User: The target is UPF0173 metal-dependent hydrolase AF_1265 from Archaeoglobus fulgidus: MKITWLGHAAFLLEGSMKVLIDPFLTGNPNAPVKPEEVKADYILVTHGHGDHLGDAVEIAKRNNAPIICIHELSRILSRYDVETMGMNMGGTARTGSIAVTMVPAWHSADLEDEQGNIISAGLPAGFIVSMDGVRVYHTGDTDVFLDMQLIGELHRPDVMLLPIGDYYTMGIAGAVKALELVKPKVAIPMHYNTFPLVEKDPEDFRKAVKAKGLDVEVVILKPGESYEFNK

The starting minibinder, 65 residues long, is: GDKEYVERFVKAYRVLAERFEKLTSDLDKLDPIELSLLLQKMRWFMRMARINFVPLARKERRRRQ

Predicted starting complex, target first:
Amino acid sequence: MKITWLGHAAFLLEGSMKVLIDPFLTGNPNAPVKPEEVKADYILVTHGHGDHLGDAVEIAKRNNAPIICIHELSRILSRYDVETMGMNMGGTARTGSIAVTMVPAWHSADLEDEQGNIISAGLPAGFIVSMDGVRVYHTGDTDVFLDMQLIGELHRPDVMLLPIGDYYTMGIAGAVKALELVKPKVAIPMHYNTFPLVEKDPEDFRKAVKAKGLDVEVVILKPGESYEFNK
Amino acid sequence: GDKEYVERFVKAYRVLAERFEKLTSDLDKLDPIELSLLLQKMRWFMRMARINFVPLARKERRRRQ
């Protein structure tokens, strides 16, 4: 499976299908590509915040790709003439050659419209994508929480994509604890250095993981870089 | 550093401005749904500018004094 970081929380998973997650590209200072350059079979959105929802509607229309998200956000997005697959916590959507499981996240999720109204968009979520025998856990935006241990035990992700940026999410210390609970083989830090408030040196994360003695490989990507995971 | 953040942010703003100009260049083809979605992105972007970049400009102005 090829895993490409598109900056911030945006990822493209490539195997038998192309799975795009949290496609914030337009207005993302670190975006390596434009929305029209991305091909996807499925689009996953972890929550309604603008730095995650991003260009999902535009890309879905261009690719004829369904958007997979929490029930309430799916109802909002269906108004934009796109196909949606609304799901909720603990459920698994089996579609094409992939399985997508929705899991909790400790964040907020509401959408802001063009007038500044706050619109209820359900709960923040993470996703576990199973494709080609590889399981990828994208946490969405979150703090660490004890039930991440259950997520690790039940779903046994191979690769975990998790925030380290602090301020809006857990920082490095919370992320290290999340790895202790989930126990993935590989960790890819995200949601840092997009803006000054989320500035982190990802090498400090790698050092903290090593200092804790965790059997987790830390893979630090630049926006536009890919990592090939072979099971 | 601070200068790199501002440069990348300005580049991202130019992309938004170009999209707005393109979307509104032909009033006969203007799609109100696409306009609403773009304005949502622009509103979000301007809030991030206020939170993240106005403080950098104040810091730089104080340094020059």
């Amino acid at each position: 499976m090829k895993i490409t970081w598109l900056g911030h929380a945006a990822f493209l998973l490539e195997g038998s299908m192309k799975v795009l997650i949290d496609p914030f590209l337009t207005g993302n200072p670190n975006a390596p590509v434009k929305p029209e350059e991305v091909k996807a079979d499925y689009i996953l959105v972890t929550h309604g915040h603008g730095d995650h929802l991003g260009d999902a509607v535009e890309i879905a229309k261009r690719n004829n790709a369904p958007i997979i998200c929490i029930h309430e956000l799916s109802r909002i997005l269906s108004r934009y003439d796109v196909e949606t697959m609304g799901m909720n916590m603990g459920g698994t959507a089996r579609t094409g050659s992939i399985a997508v499981t929705m899991v909790p996240a400790w964040h907020s999720a509401d959408l802001e419209d063009e007038q500044g109204n706050i619109i209820s968009a359900g709960l923040p979520a993470g996703f576990i994508v199973s494709m080609d025998g590889v399981r990828v856990y994208h946490t969405g935006d979150t703090d660490v929480f004890l039930d991440m241990q259950l997520i690790g035990e039940l779903h046994r992700p191979d690769v975990m994509l998790l925030p380290i940026g602090d301020y809006y999410t857990m920082g490095i210390a919370g992320a290290v604890k999340a790895l202790e609970l989930v126990k993935p083989k590989v960790a890819i830090p995200m949601h840092y250095n997009t803006f000054p408030l989320v500035e982190k040196d990802p090498e400090d994360f790698r050092k903290a993981v090593k200092a804790k003695g965790l059997d987790v490989e830390v893979v630090i990507l630049k926006p536009g870089e890919s990592y090939e995971f072979n099971k | 550093g601070d200068k790199e953040y501002v440069e990348r942010f300005v580049k991202a703003y130019r992309v938004l401005a170009e999209r707005f100009e393109k979307l509104t260049s032909d009033l006969d083809k203007l799609d109100p749904i696409e306009l609403s979605l773009l304005l949502q992105k622009m509103r979000w972007f301007m809030r991030m500018a206020r939170i993240n970049f106005v403080p950098l400009a104040r810091k730089e102005r104080r340094r020059r004094q």

Where do they meet?

Reply: Two binder helices lie across a site made largely of target loops. It includes a hydrophobic stretch at F195, P196 and L197, a loop around G27, and acidic residues such as D55, E112 and E114. All structures and binding outcomes here are computed predictions, not measurements.

User: How does Y5W affect the bound state?

Reply: It is predicted to be less stable than the start. On the first helix, tryptophan keeps tyrosine's contacts with target N193, F195, P196 and E199 and adds T194. However, binder R8 leaves target P29, and binder R19 loses its salt bridge to target E36, so the larger ring may shift the helix.

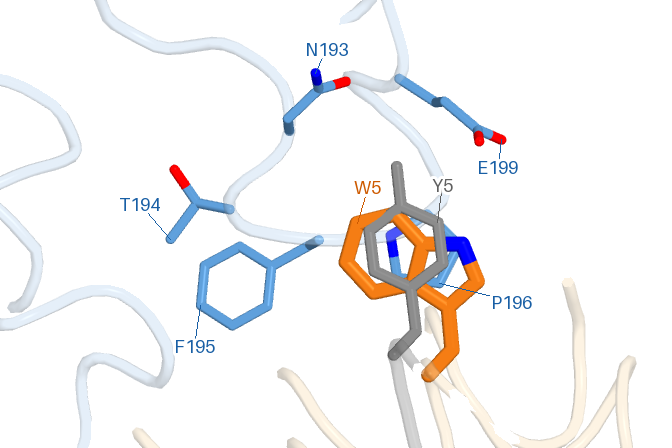
Y5W beside target N193, T194, F195, P196 and E199, with the old side chain gray, the new one orange and target residues blue. Only one of the repeated predictions is pictured each time, with dashes for its possible hydrogen bonds; the text counts only contacts that most of the models share.

User: What would you expect from N52M?

Reply: Expect much weaker binding. On the second helix, asparagine rests against target F195, P196 and L197 and hydrogen-bonds to the L197 backbone. Methionine's side chain cannot donate that bond, but the variant cannot be placed reliably, so the cause is uncertain.

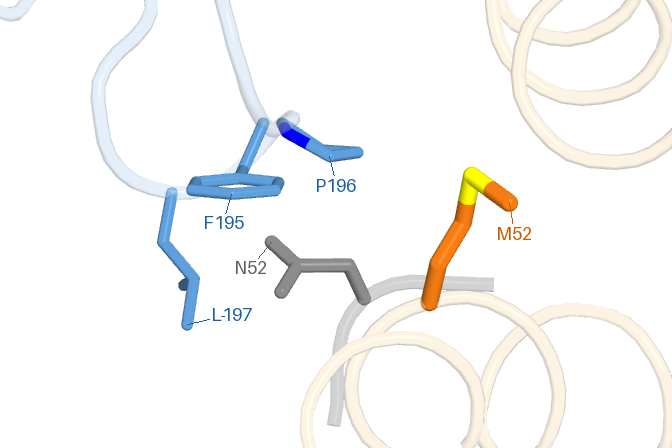
N52M with target F195, P196 and L197.

User: Would the binder do better or worse after F45T?

Reply: Far worse, by prediction. The phenylalanine, on the second helix, lies against target G27, where the lack of a side chain lets a ring approach the backbone. Threonine is probably too small to cover it, though no dependable structure shows this.

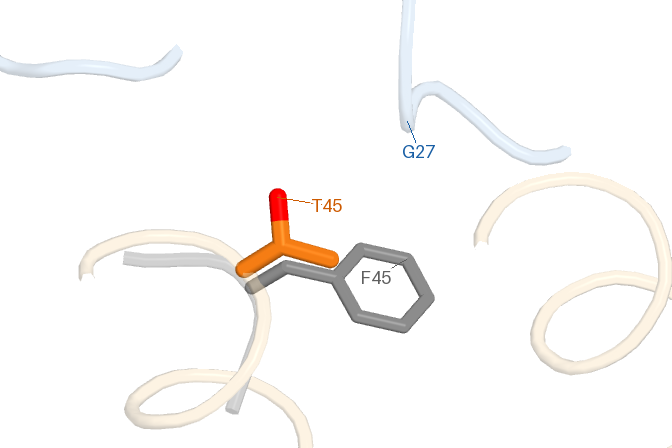
F45T with target G27.

User: Should S36R be avoided?

Reply: Yes, predicted binding drops sharply. Serine on the second helix hydrogen-bonds to target E114, whereas arginine only leans against it, forming no salt bridge. Binder Y5 also loses target N193, F195 and E199, suggesting that the long side chain displaces the binder.

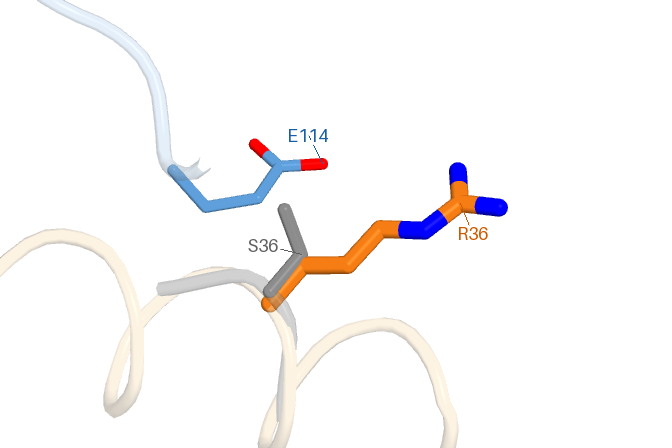
S36R with target E114.

User: How would binding shift with Q40M?

Reply: It is predicted to strengthen, making this the running best. Methionine keeps the second helix's contacts with target D113 and E114 and also reaches L111, which plausibly suits a nonpolar chain better than an amide. Binder F9 gains target P29 and F195 too.

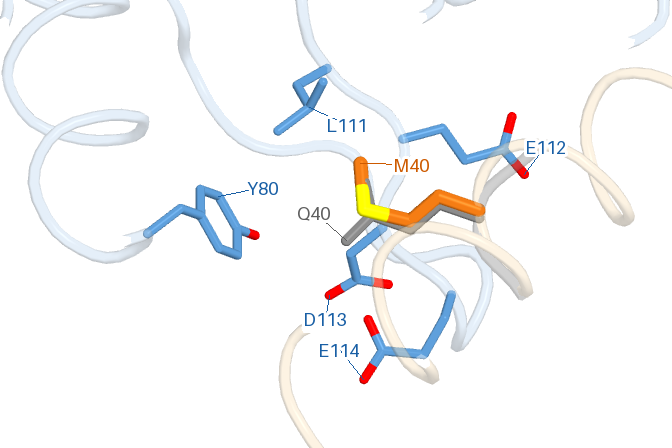
Q40M with target Y80, L111, D113 and E114.

User: With M40 in place, what does A12L do to the bound state?

Reply: The modelled complex is strongly destabilised. Alanine on the first helix sits against target G27 and P29. Leucine adds target N28, but binder Y5 loses target N193 and E199. The extra bulk probably wedges the helix away.

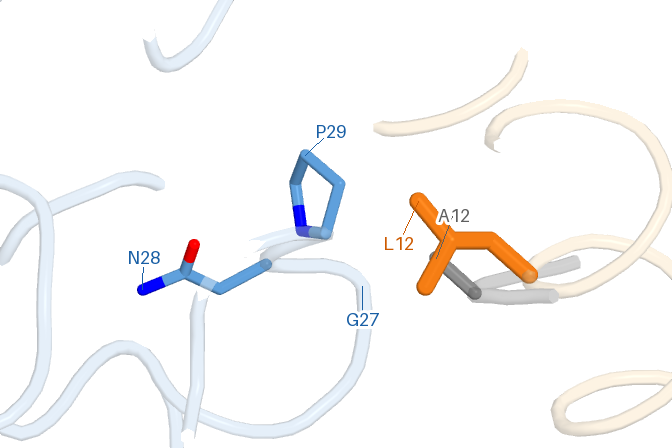
A12L with target G27, N28 and P29.

User: What should I expect from Y5W on this background?

Reply: Expect weaker binding than the running best. Tryptophan touches the same target residues as tyrosine, yet binder R8 and F9 lose target P29, and F9 also loses target F195. Again, the larger ring seems to unsettle its neighbours.

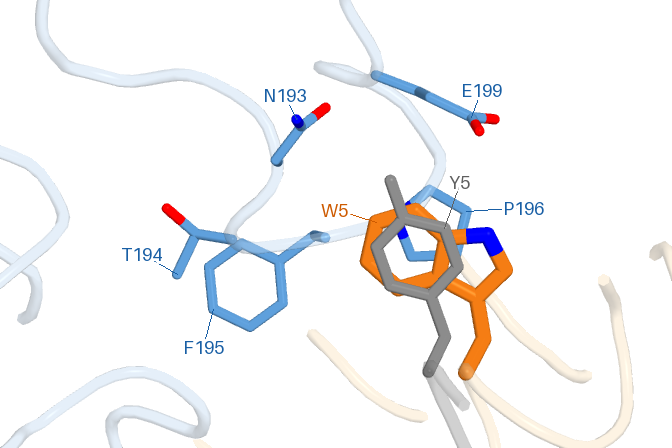
Y5W with target N193, F195, P196 and E199.

User: Is binding better or worse after I33D/W44F?

Reply: Slightly better in the prediction, and both second-helix mutations join the running best. Aspartate keeps isoleucine's contact with target Y80. Phenylalanine keeps tryptophan's contacts with target F24, G50 and D51 but gives up F195. These contacts do not explain the gain, and neither mutation can take sole credit.

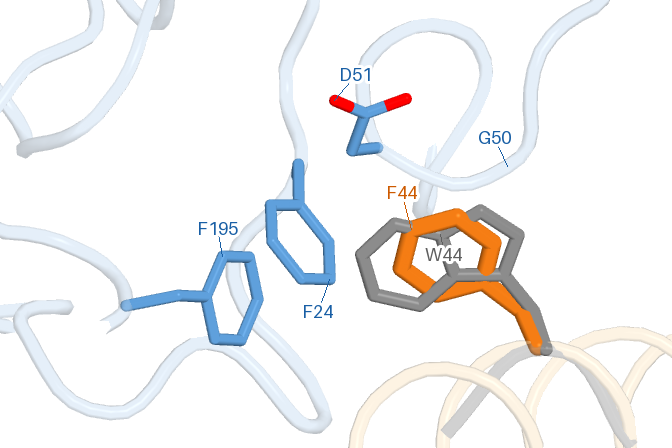
W44F with target F24, G50, D51 and F195.

User: Should I avoid N52S?

Reply: Not necessarily; it is predicted to be neutral, and the running best keeps N52. Serine touches only target P196, losing the hydrogen bond to the L197 backbone. That bond therefore looks dispensable, and methionine's earlier problem may have been size.

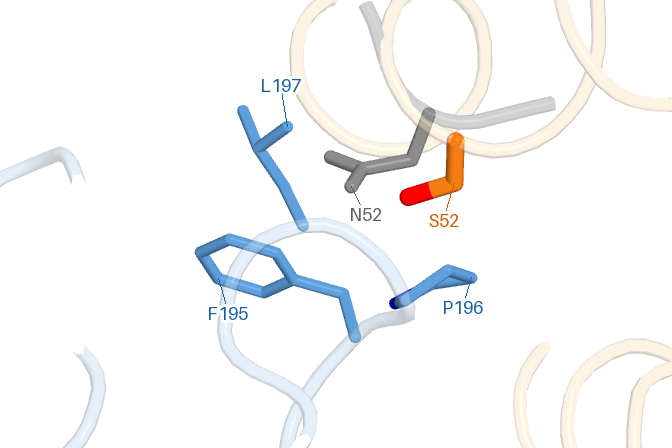
N52S with target F195, P196 and L197.

User: How would binding move with R19N/R47Y?

Reply: Predicted binding hardly moves, and the pair is not kept. Binder R19, on the first helix, gives up salt bridges to target E36 and E58, and binder R47, on the second, gives up its bridge to target E112. Their replacements merely graze target T26 and Y168, respectively. A new hydrogen bond from binder R8 to the target N193 backbone may help compensate.

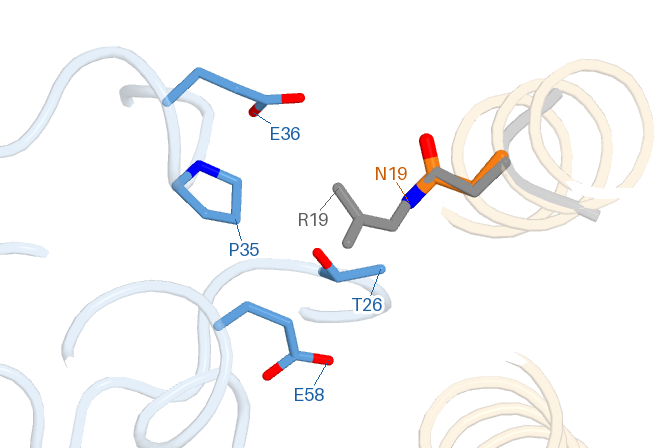
R19N with target T26, P35, E36 and E58.

User: How would you characterise the impact of Y5H?

Reply: Computed stability is essentially unaltered, so Y5 stays. Histidine still lies against target N193, F195 and P196 and hydrogen-bonds to E199. A modest ring with a polar edge can apparently stand in for tyrosine.

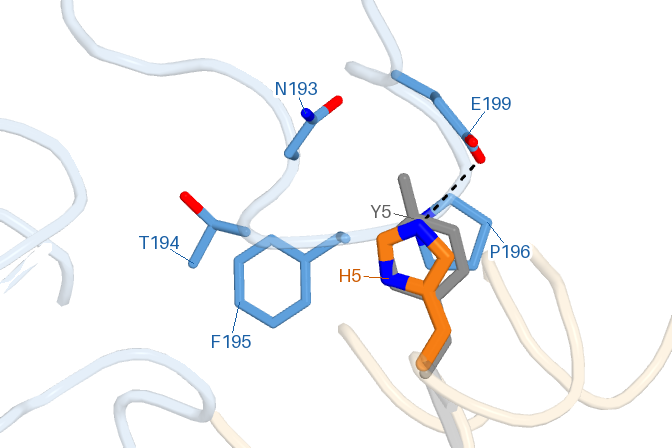
Y5H with target N193, F195, P196 and E199.

User: What would you expect from A12L/L39N?

Reply: Expect far weaker binding. On the second helix, asparagine turns a glancing contact with target E114 into a hydrogen bond to its backbone. Binder L12 reaches beyond target G27 to N28 and P29, while binder L16 loses target T26. The earlier A12L result suggests crowding, but L39N's own effect is unknown.

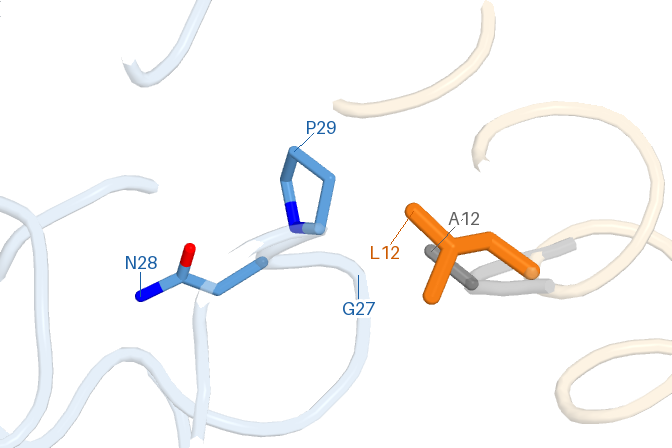
A12L with target G27, N28 and P29.

User: Would Y5K bind better or worse?

Reply: Worse, according to the prediction. Lysine makes a salt bridge with target E199 but abandons N193, F195 and P196. The charge pair apparently cannot replace a ring's broad contact.

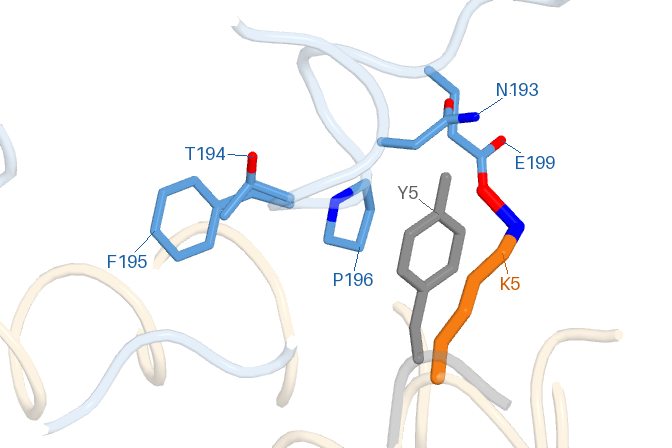
Y5K with target N193, F195, P196 and E199.

User: Should P55Y be avoided?

Reply: No, it boosts predicted binding and joins the running best. Proline makes no lasting target contact, whereas tyrosine settles on target P196 and L197. Covering that hydrophobic surface probably helps, as may removing a proline from the second helix. Binder M48 also gains target Y168.

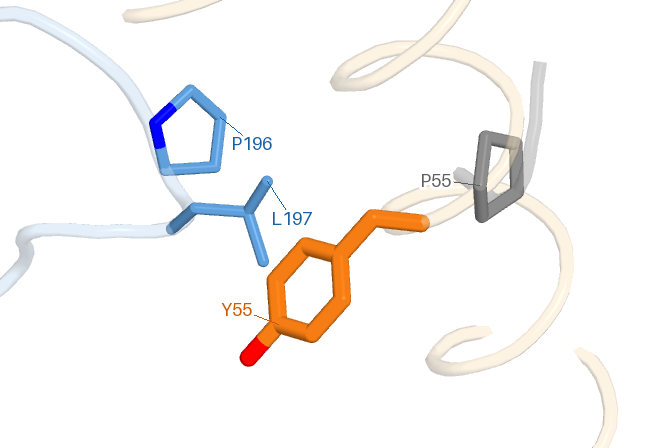
P55Y with target P196 and L197.

User: How would binding shift with R43G?

Reply: It is expected to weaken. Arginine on the second helix runs along target E112, E114, Q115 and G116 and hydrogen-bonds to the E114 backbone. Glycine holds none of these contacts and may also loosen the helix.

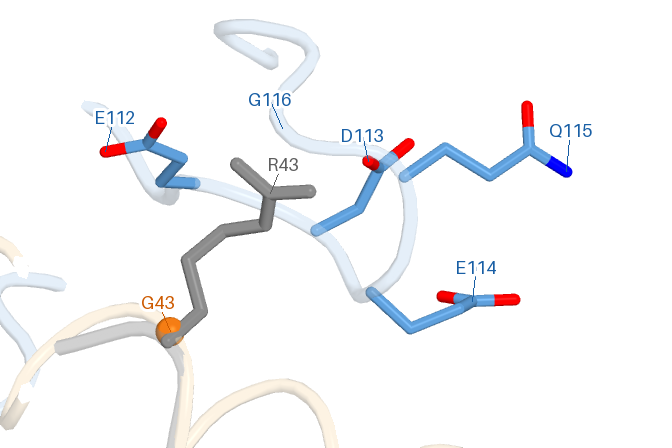
R43G with target E112 through G116.

User: What does R47K do to the bound state?

Reply: Its predicted stability is about the same, so R47 stays. Lysine preserves the salt bridge to target E112, which evidently accepts either positive side chain.

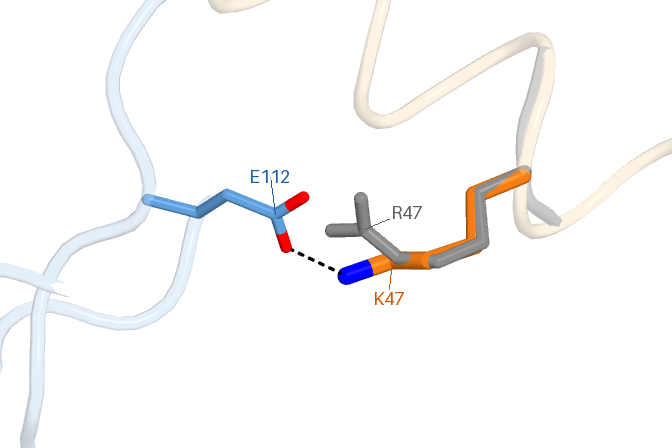
R47K with target E112.

User: What would you expect from D33Q?

Reply: Expect roughly unchanged binding, so D33 stays. In the running best, aspartate forms a salt bridge with target R79. Glutamine instead hydrogen-bonds to that residue's backbone and still touches target Y80, apparently an even trade.

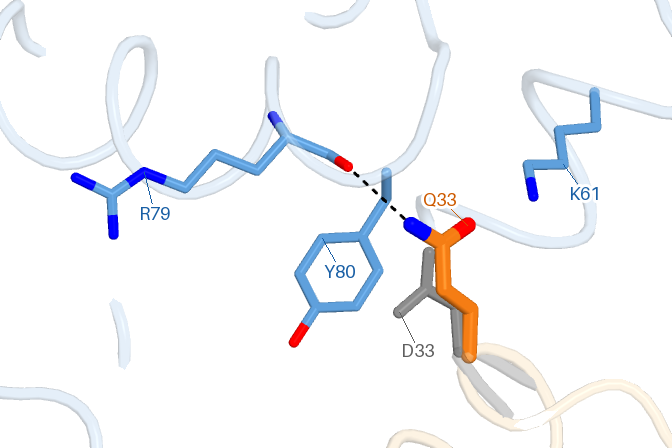
D33Q with target K61, R79 and Y80.

User: Which design is best overall?

Reply: The I33D/Q40M/W44F/P55Y variant, with a confidently modelled interface and far better predicted binding than the start: GDKEYVERFVKAYRVLAERFEKLTSDLDKLDPDELSLLLMKMRFFMRMARINFVYLARKERRRRQ

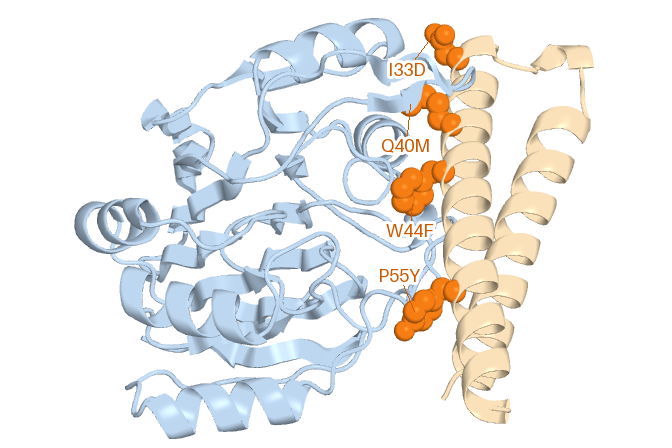
The whole final complex, with the target pale blue, the binder pale orange and side chains that differ from the start as orange spheres.

User: What does this target want from a binder?

Reply: The predictions favour covering the target's F195 to L197 loop with rings: tyrosine or histidine at binder position 5, and tyrosine at 55. Along target L111 to G116, they favour the binder's nonpolar M40, small hydrogen-bonding S36 and long R43. Against target G27, they favour a large aromatic at binder position 45 and a small residue at 12. Binder F44 covers target F24, G50 and D51, though its separate contribution is unknown.

Several polar contacts look flexible: binder position 33 accepts aspartate or glutamine, 47 arginine or lysine, and 52 asparagine or serine. The predictions argue against extra bulk at binder positions 12, 36 and 52, tryptophan or lysine at 5, and trimming the side chains at 43 or 45.